Designing a nanobody against a Kurthia leucine-rich repeat protein

Our target is a leucine-rich repeat family protein from Kurthia, or possibly one domain of it. The site runs across a row of strands and their neighbouring loops, a broad surface that mixes acidic and polar side chains with a few aromatic and aliphatic ones.

Here is the target: MFSNAEGQMTCVDLSEQQLTCFPNELFLQTELEELNLSHNQIEEMPAEVGLLQNLSGALHVEYNQMKELPSTIGNLHKLKSLNISHNQFVQIPEEIGMLIQLTHLSIDHNQIMTIPRSFYTLVHLKEFYAGYNQIAEIQDFTPSFSSLEVLDLQANQLKRFPGKMFKCQALKVLNMRGNQVTEVPSELLQLTNLQELDLRDNPIEDVPPWLDILVERGCNVQI

And here is our starting binder, a nanobody: QVQLVESGGGLVQPGGSLRLSCAASGFTFSDYAMTWVRQAPGKGPEWIATITVYAIEYYDDSTKGRFTISRDNAKNTLYLQMTSLKPEDTALYYCAKGDPGWFPRYPLMFKYRGPGTQVTVSS

Folding the sequences together gives this model.
Amino acid sequence: MFSNAEGQMTCVDLSEQQLTCFPNELFLQTELEELNLSHNQIEEMPAEVGLLQNLSGALHVEYNQMKELPSTIGNLHKLKSLNISHNQFVQIPEEIGMLIQLTHLSIDHNQIMTIPRSFYTLVHLKEFYAGYNQIAEIQDFTPSFSSLEVLDLQANQLKRFPGKMFKCQALKVLNMRGNQVTEVPSELLQLTNLQELDLRDNPIEDVPPWLDILVERGCNVQI
Amino acid sequence: QVQLVESGGGLVQPGGSLRLSCAASGFTFSDYAMTWVRQAPGKGPEWIATITVYAIEYYDDSTKGRFTISRDNAKNTLYLQMTSLKPEDTALYYCAKGDPGWFPRYPLMFKYRGPGTQVTVSS
Repeated sequence: MFSNAEGQMTCVDLSEQQLTCFPNELFLQTELEELNLSHNQIEEMPAEVGLLQNLSGALHVEYNQMKELPSTIGNLHKLKSLNISHNQFVQIPEEIGMLIQLTHLSIDHNQIMTIPRSFYTLVHLKEFYAGYNQIAEIQDFTPSFSSLEVLDLQANQLKRFPGKMFKCQALKVLNMRGNQVTEVPSELLQLTNLQELDLRDNPIEDVPPWLDILVERGCNVQI
Repeated sequence: QVQLVESGGGLVQPGGSLRLSCAASGFTFSDYAMTWVRQAPGKGPEWIATITVYAIEYYDDSTKGRFTISRDNAKNTLYLQMTSLKPEDTALYYCAKGDPGWFPRYPLMFKYRGPGTQVTVSS
């Protein structure tokens, strides 16, 4: 457990405690700014998580057995980082789009099949980790993803690149390893900040020679 | 068995430079985000910088442009290059092990951190 200089409990670390339930006493700690419940055996996130509205840093619940995010997750309007990786989630509620301060989102290693439409409202998102899921398509990106630097979609079921992702001009890392992509769009050349492109383990039919342009810019291209 | 050991601290003049190192063992270094945190006497801990598994760098505003975080995955070593040092940078500097996607403003959430290395900038 961590406190600020005044002794207020602002950061709570309950990781690796063999917890089977979300501790209900935490809902009385409304000044809580960061919470780590990672590496436990928690099966449910209760709707009362929405009472923790001063969470302005991170909520870590990775490496648990959770299956469903409550819609009240959207009440955490100050939250900047959410990690729900290594759980059993099947879907993400539309209320994720209410987390407008979010800069980091990790949903990897779940059973997620779709990304909700409200996701494009996350205008401050810098890093999105969604690998090792069952995602078959992602909606067209909008200009609102102008801050996105890392997009990790490895080990999904994607048959094509996300539509209009070339509007994400800040993108530095694109990991599409282990999908079902057959063609590489030349519009990737518009991503002038791209530093890492991983296309390994895709059924790409012809490696386009223009990928050499990315390599000449210093991009690490793996195919 | 996670071990993190910082080094490279010392006494410097204002405007000087130092390079801090953090030797890591007991885990697969390349799989984790790594963070520098500092703590001045009588003050709470302050996040400085984080480097992700993809080597994306995040900095606190007070040190942005003066400090550079980097990692060498082949040597299991984290670095902090500090330049233009000021007396207010005087602190004990720690490295800490994080997770992928860790948010940079979470300075003492890490279970695993080193004992720290002292940096003192003369006034």

We number each chain sequentially, without an antibody numbering scheme. Every structure and every shift in binding here is computed, and none is measured. Each trial alters the best design so far, which we call the incumbent.

Trial 1. Swap in arginine for aspartate 99, and the nanobody ends up a weaker predicted binder. Asp99, in the CDR3 loop, sits near the target's Glu62, so reversing its charge might seem attractive. But the variant has no reliable modelled pose, and contacts cannot tell us why it loses. We keep Asp99.

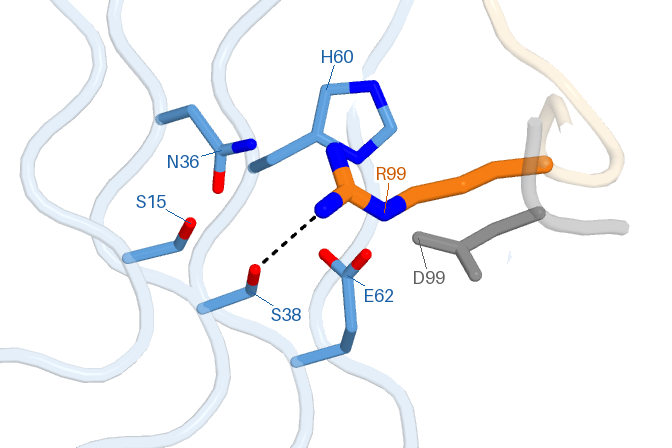
Aspartate 99 to arginine near the target's His60 and Glu62, with the old side chain gray, the new one orange and target residues blue. Only one of the repeated predictions is pictured each time, with dashes for its possible hydrogen bonds; the text goes by what most predictions agree on, which may be fewer bonds.

Trial 2. When introduced into this binder, phenylalanine 103 to lysine impairs predicted binding. Phe103, also in CDR3, rests against the target's His104. With lysine the complex cannot be placed with confidence, perhaps because a flexible, charged chain replaces a flat ring poorly. The incumbent stands.

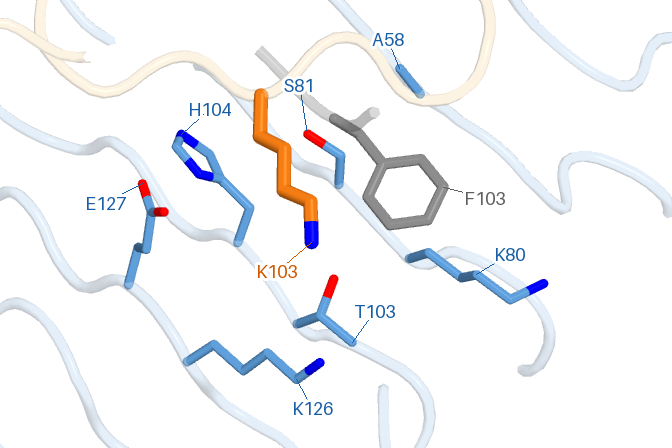
Phenylalanine 103 to lysine, beside the target's Lys80, Ser81 and His104.

Trial 3. If you change tyrosine 58 to glycine and tyrosine 106 to alanine, predicted binding goes down. Tyr58, in CDR2, lies against the target's Lys126 and Glu127 and hydrogen-bonds to the latter, while Tyr106, in CDR3, touches the target's Glu34. Both rings go at once and the pose becomes uncertain, so we cannot divide the blame. Neither change is kept.

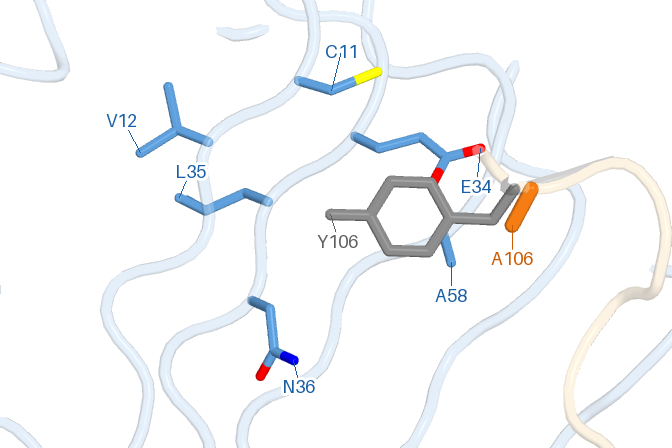
Tyrosine 106 to alanine, near the target's Cys11, Glu34 and Asn36.

Trial 4. For phenylalanine 103 to tryptophan with tyrosine 106 to serine, the prediction is far tighter binding than the incumbent's. Trp103 keeps the contact with the target's His104 and extends to its Lys80 and Ser81. The binder's Ser106 hydrogen-bonds to the target's Glu34, where tyrosine only leaned, and the binder's Arg105 no longer sits near the like charge of the target's Lys80. Broader packing and better polar pairing may both contribute. We carry both changes forward.

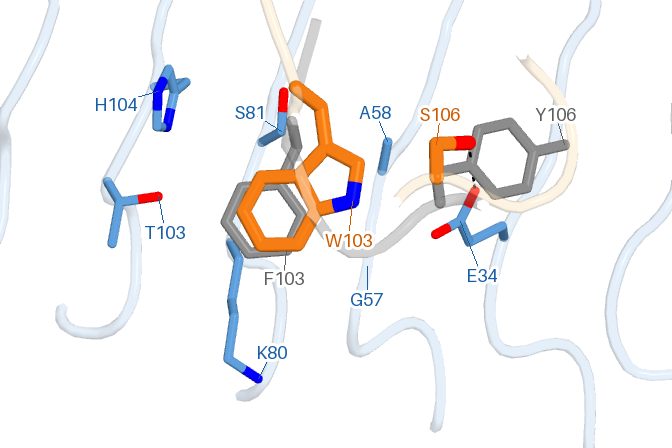
Phenylalanine 103 to tryptophan and tyrosine 106 to serine, with the target's Glu34, Lys80, Ser81 and His104.

Trial 5. Swap alanine 55 to serine and tryptophan 103 to tyrosine, and the nanobody is predicted to bind much like the incumbent. Position 55, in CDR2, makes no lasting target contact either way. Tyr103 loses the target's Lys80 but holds its Ser81 and His104, suggesting that another ring can serve. We adopt neither change.

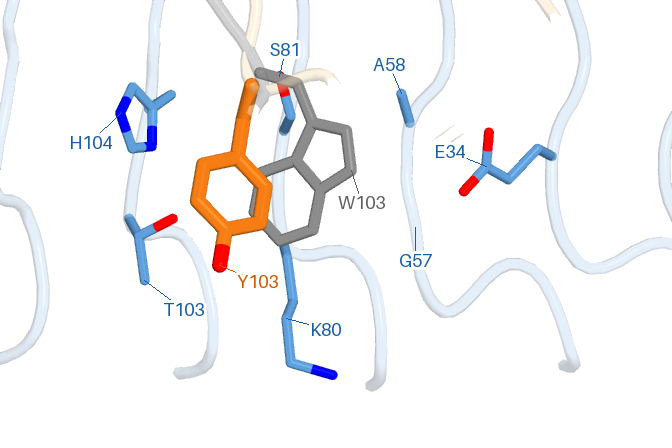
Tryptophan 103 to tyrosine, among the target's Lys80, Ser81 and His104.

Trial 6. Introduced into the incumbent, tryptophan 103 to lysine greatly impairs modelled binding. The ring that covers the target's Lys80, Ser81 and His104 is gone, and no dependable pose emerges. Plausibly, we lose packing while bringing one positive charge toward another. Trp103 stays.

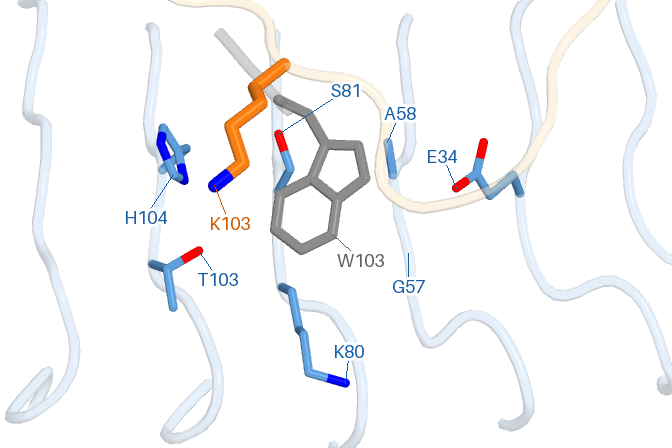
Tryptophan 103 to lysine, with the target's Ala58, Lys80 and His104.

Trial 7. If you change tyrosine 54 to histidine, expected binding goes down. This CDR2 tyrosine nestles against the target's Tyr129, Val150 and Val173 and hydrogen-bonds to its Asp152 and Asn175. Histidine keeps the packing but bonds to the target's Glu196 instead, and the binder's Trp103 loses touch with the target's His104. Tyrosine's hydroxyl seems better placed, and we keep Tyr54.

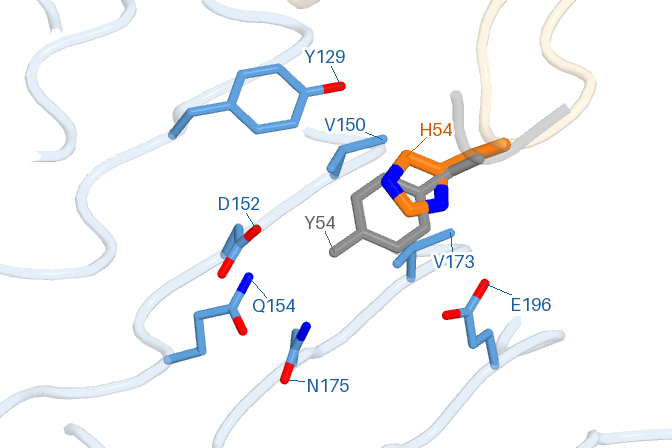
Tyrosine 54 to histidine, near the target's Tyr129, Asp152, Asn175 and Glu196.

Trial 8. With tryptophan 102 to methionine, predicted binding is on par with the incumbent's. Either CDR3 side chain lies against the target's His60, so nonpolar bulk may suffice. The binder's Pro107 and Leu108 gain contact with the target's Glu34, and Leu108 with the target's Asn36, without evident net benefit. Trp102 remains.

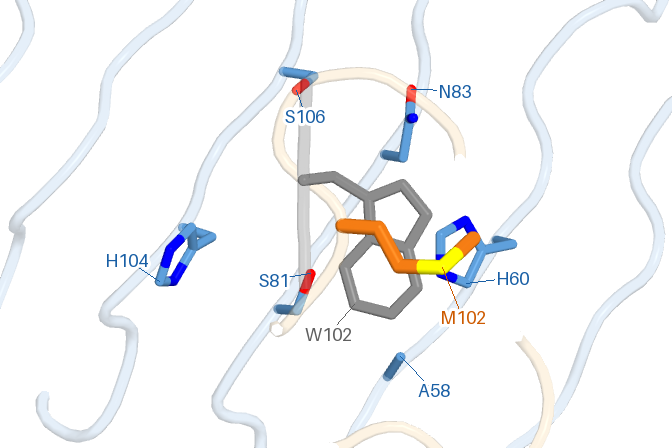
Tryptophan 102 to methionine, beside the target's His60 and Asn83.

Trial 9. Swap proline 100 to leucine and proline 104 to valine, both in CDR3, and we get a much weaker predicted binder. Pro100 just brushes the target's Asn83, and leucine finds no steady partner. Pro104 rests on the target's His104, whereas valine only grazes its Glu34 and Ala58. The binder's Met109 gains contact with the target's Asn36, but the binder's Arg105 again approaches the target's Lys80. One or both prolines may hold the loop in shape, and both stay.

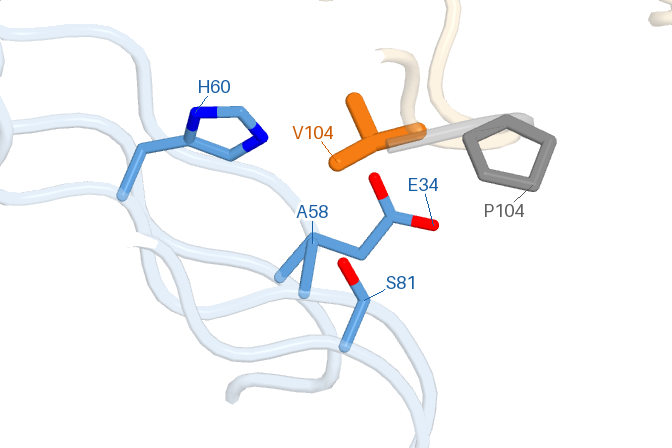
Proline 104 to valine near the target's Glu34 and Ala58, with the old binder overlaid on the new pose.

Trial 10. When introduced into CDR3, glycine 101 to histidine improves predicted binding. Glycine offers a backbone hydrogen bond to the target's Ser106, while histidine sets a ring against the target's Tyr129, probably filling unused space. Farther along, the binder's Pro107 meets the target's Cys11, and its Leu108 meets the target's Asp13 and Glu34. His101 joins the incumbent.

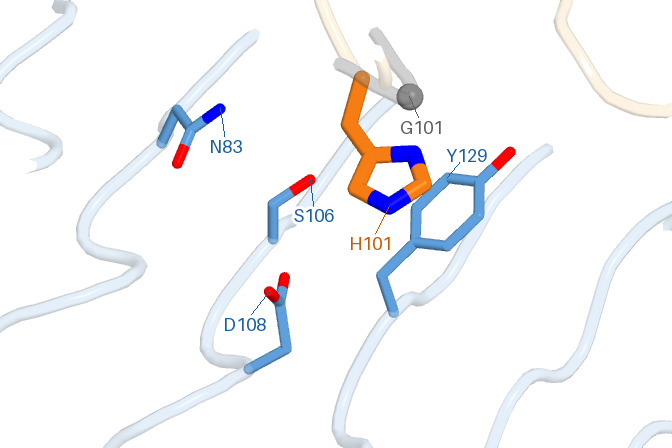
Glycine 101 to histidine, with the target's Asn83, Ser106 and Tyr129.

Trial 11. If you change proline 107 to arginine, computed binding goes up. This CDR3 proline touches the target's Cys11 and Glu34. Arginine keeps Cys11, reaches the target's Phe2, forms a salt bridge with its Glu33 and makes a backbone hydrogen bond with Glu34. A long, positive side chain appears to suit this acidic patch with nonpolar neighbours. We carry Arg107 forward.

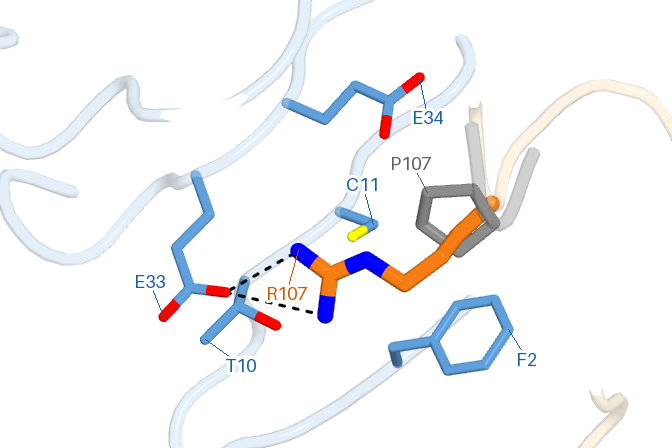
Proline 107 to arginine, among the target's Phe2, Cys11, Glu33 and Glu34.

Trial 12. For the binder's serine 106 to threonine, the prediction is far looser binding. Threonine still hydrogen-bonds to the target's Glu34, adds a backbone bond there and touches the target's Ser56, but the pose shifts. Although binder residues 101 to 103 gain contacts, CDR2 suffers: Tyr54, Ile56 and Tyr58 lose interactions with the target's Tyr129, Val150 and His104, respectively. The extra methyl group may lever the binder out of position. We keep serine.

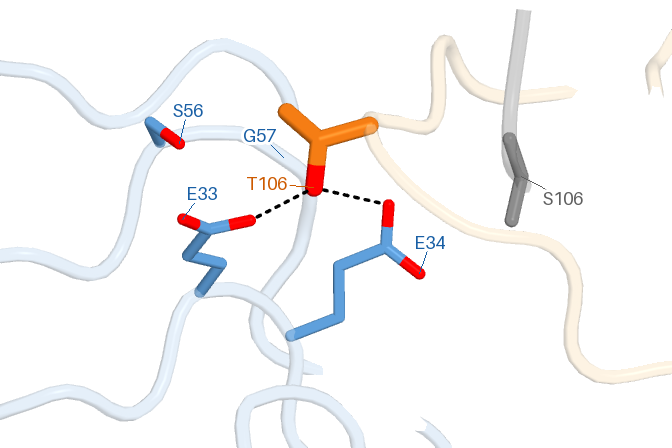
Serine 106 to threonine near the target's Glu34 and Ser56, with the old binder overlaid on the new pose.

Trial 13. Swap proline 104 to serine and arginine 107 to asparagine, and modelled binding ends up far weaker. Ser104 trades packing against the target's His104 for a hydrogen bond to its Glu34. Asn107 gives up arginine's contacts, salt bridge included, and merely skims the target's Gln8. The binder's Trp102, Trp103 and framework Pro45 also lose some packing. Either change could be responsible, and neither is kept.

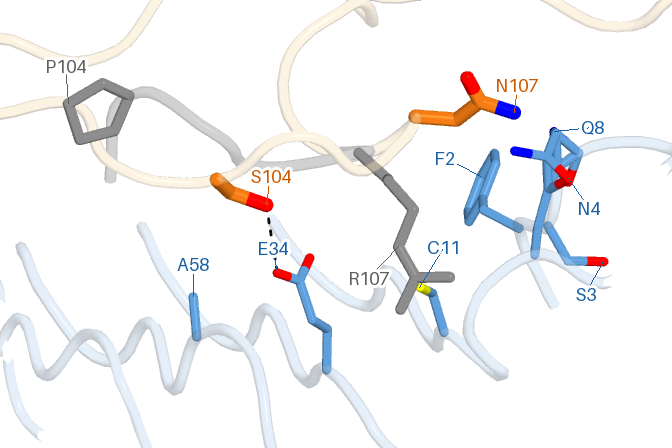
Arginine 107 to asparagine and proline 104 to serine, with the target's Phe2, Gln8 and Glu34.

Trial 14. Introduced on its own, tryptophan 103 to tyrosine has little effect on predicted binding. Tyrosine loses the target's Glu34 but still covers its Gly57, Ala58, Lys80, Ser81 and His104, while the binder's His101 gains a hydrogen bond to the target's Asp108. The smaller ring apparently does much the same job. The incumbent holds.

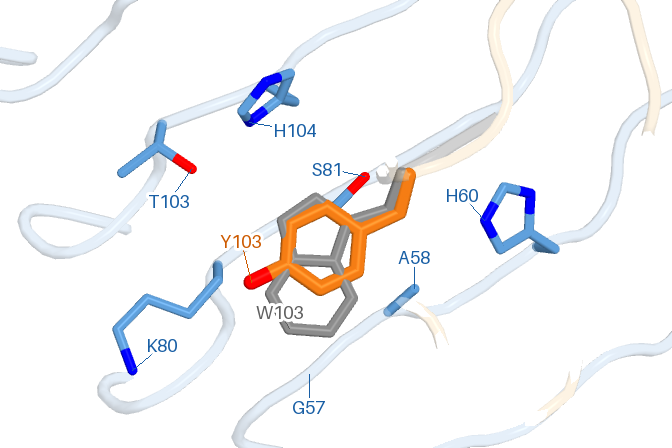
Tryptophan 103 to tyrosine, beside the target's Gly57, Ala58, Lys80 and His104.

Trial 15. If you change tyrosine 54 to lysine and aspartate 99 to glutamine, predicted binding goes down. Lys54 forms a salt bridge with the target's Glu196 but keeps only Val173 among tyrosine's partners. Gln99 escapes the like charge of the target's Glu62, yet loses a hydrogen bond to its His39. Elsewhere in the binder, Arg107 and Leu108 gain contacts while Ile56 and Lys111 lose some. New charge pairs seem not to repay the losses, though we cannot separate the two changes. Neither is kept.

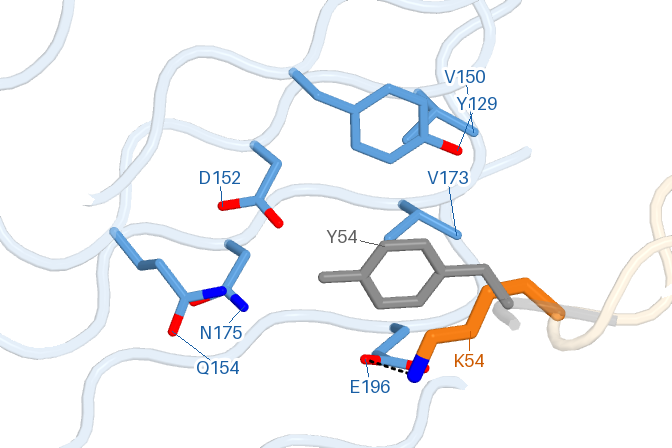
Tyrosine 54 to lysine, near the target's Tyr129, Asp152, Val173 and Glu196.

The best design therefore comes from trial 11. It carries His101, Trp103, Ser106 and Arg107, has a confidently modelled interface and is predicted to bind far better than the start.

Here is its sequence: QVQLVESGGGLVQPGGSLRLSCAASGFTFSDYAMTWVRQAPGKGPEWIATITVYAIEYYDDSTKGRFTISRDNAKNTLYLQMTSLKPEDTALYYCAKGDPHWWPRSRLMFKYRGPGTQVTVSS

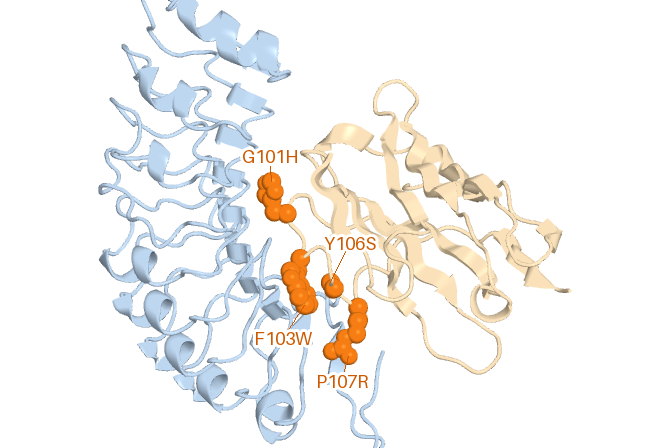
The whole final complex, with the target pale blue, the binder pale orange and side chains that differ from the start as orange spheres.

So what does this target want? In CDR2, the predictions favor tyrosine at 54, combining packing with hydrogen bonds, supported by Ile56 and Tyr58. In CDR3, they favor histidine over glycine at 101, against the target's Tyr129, a bulky tryptophan or methionine at 102, and a tryptophan or tyrosine ring at 103. Facing the target's Glu33 and Glu34, they favor a small serine at 106 and a long, positive arginine at 107.

They argue against lysine at 103, arginine at 99, histidine at 54 and threonine at 106. They also suggest keeping the binder's Pro100 and Pro104, although that evidence comes only from paired changes. Across this broad site, the predictions favor added contacts that leave both loops seated.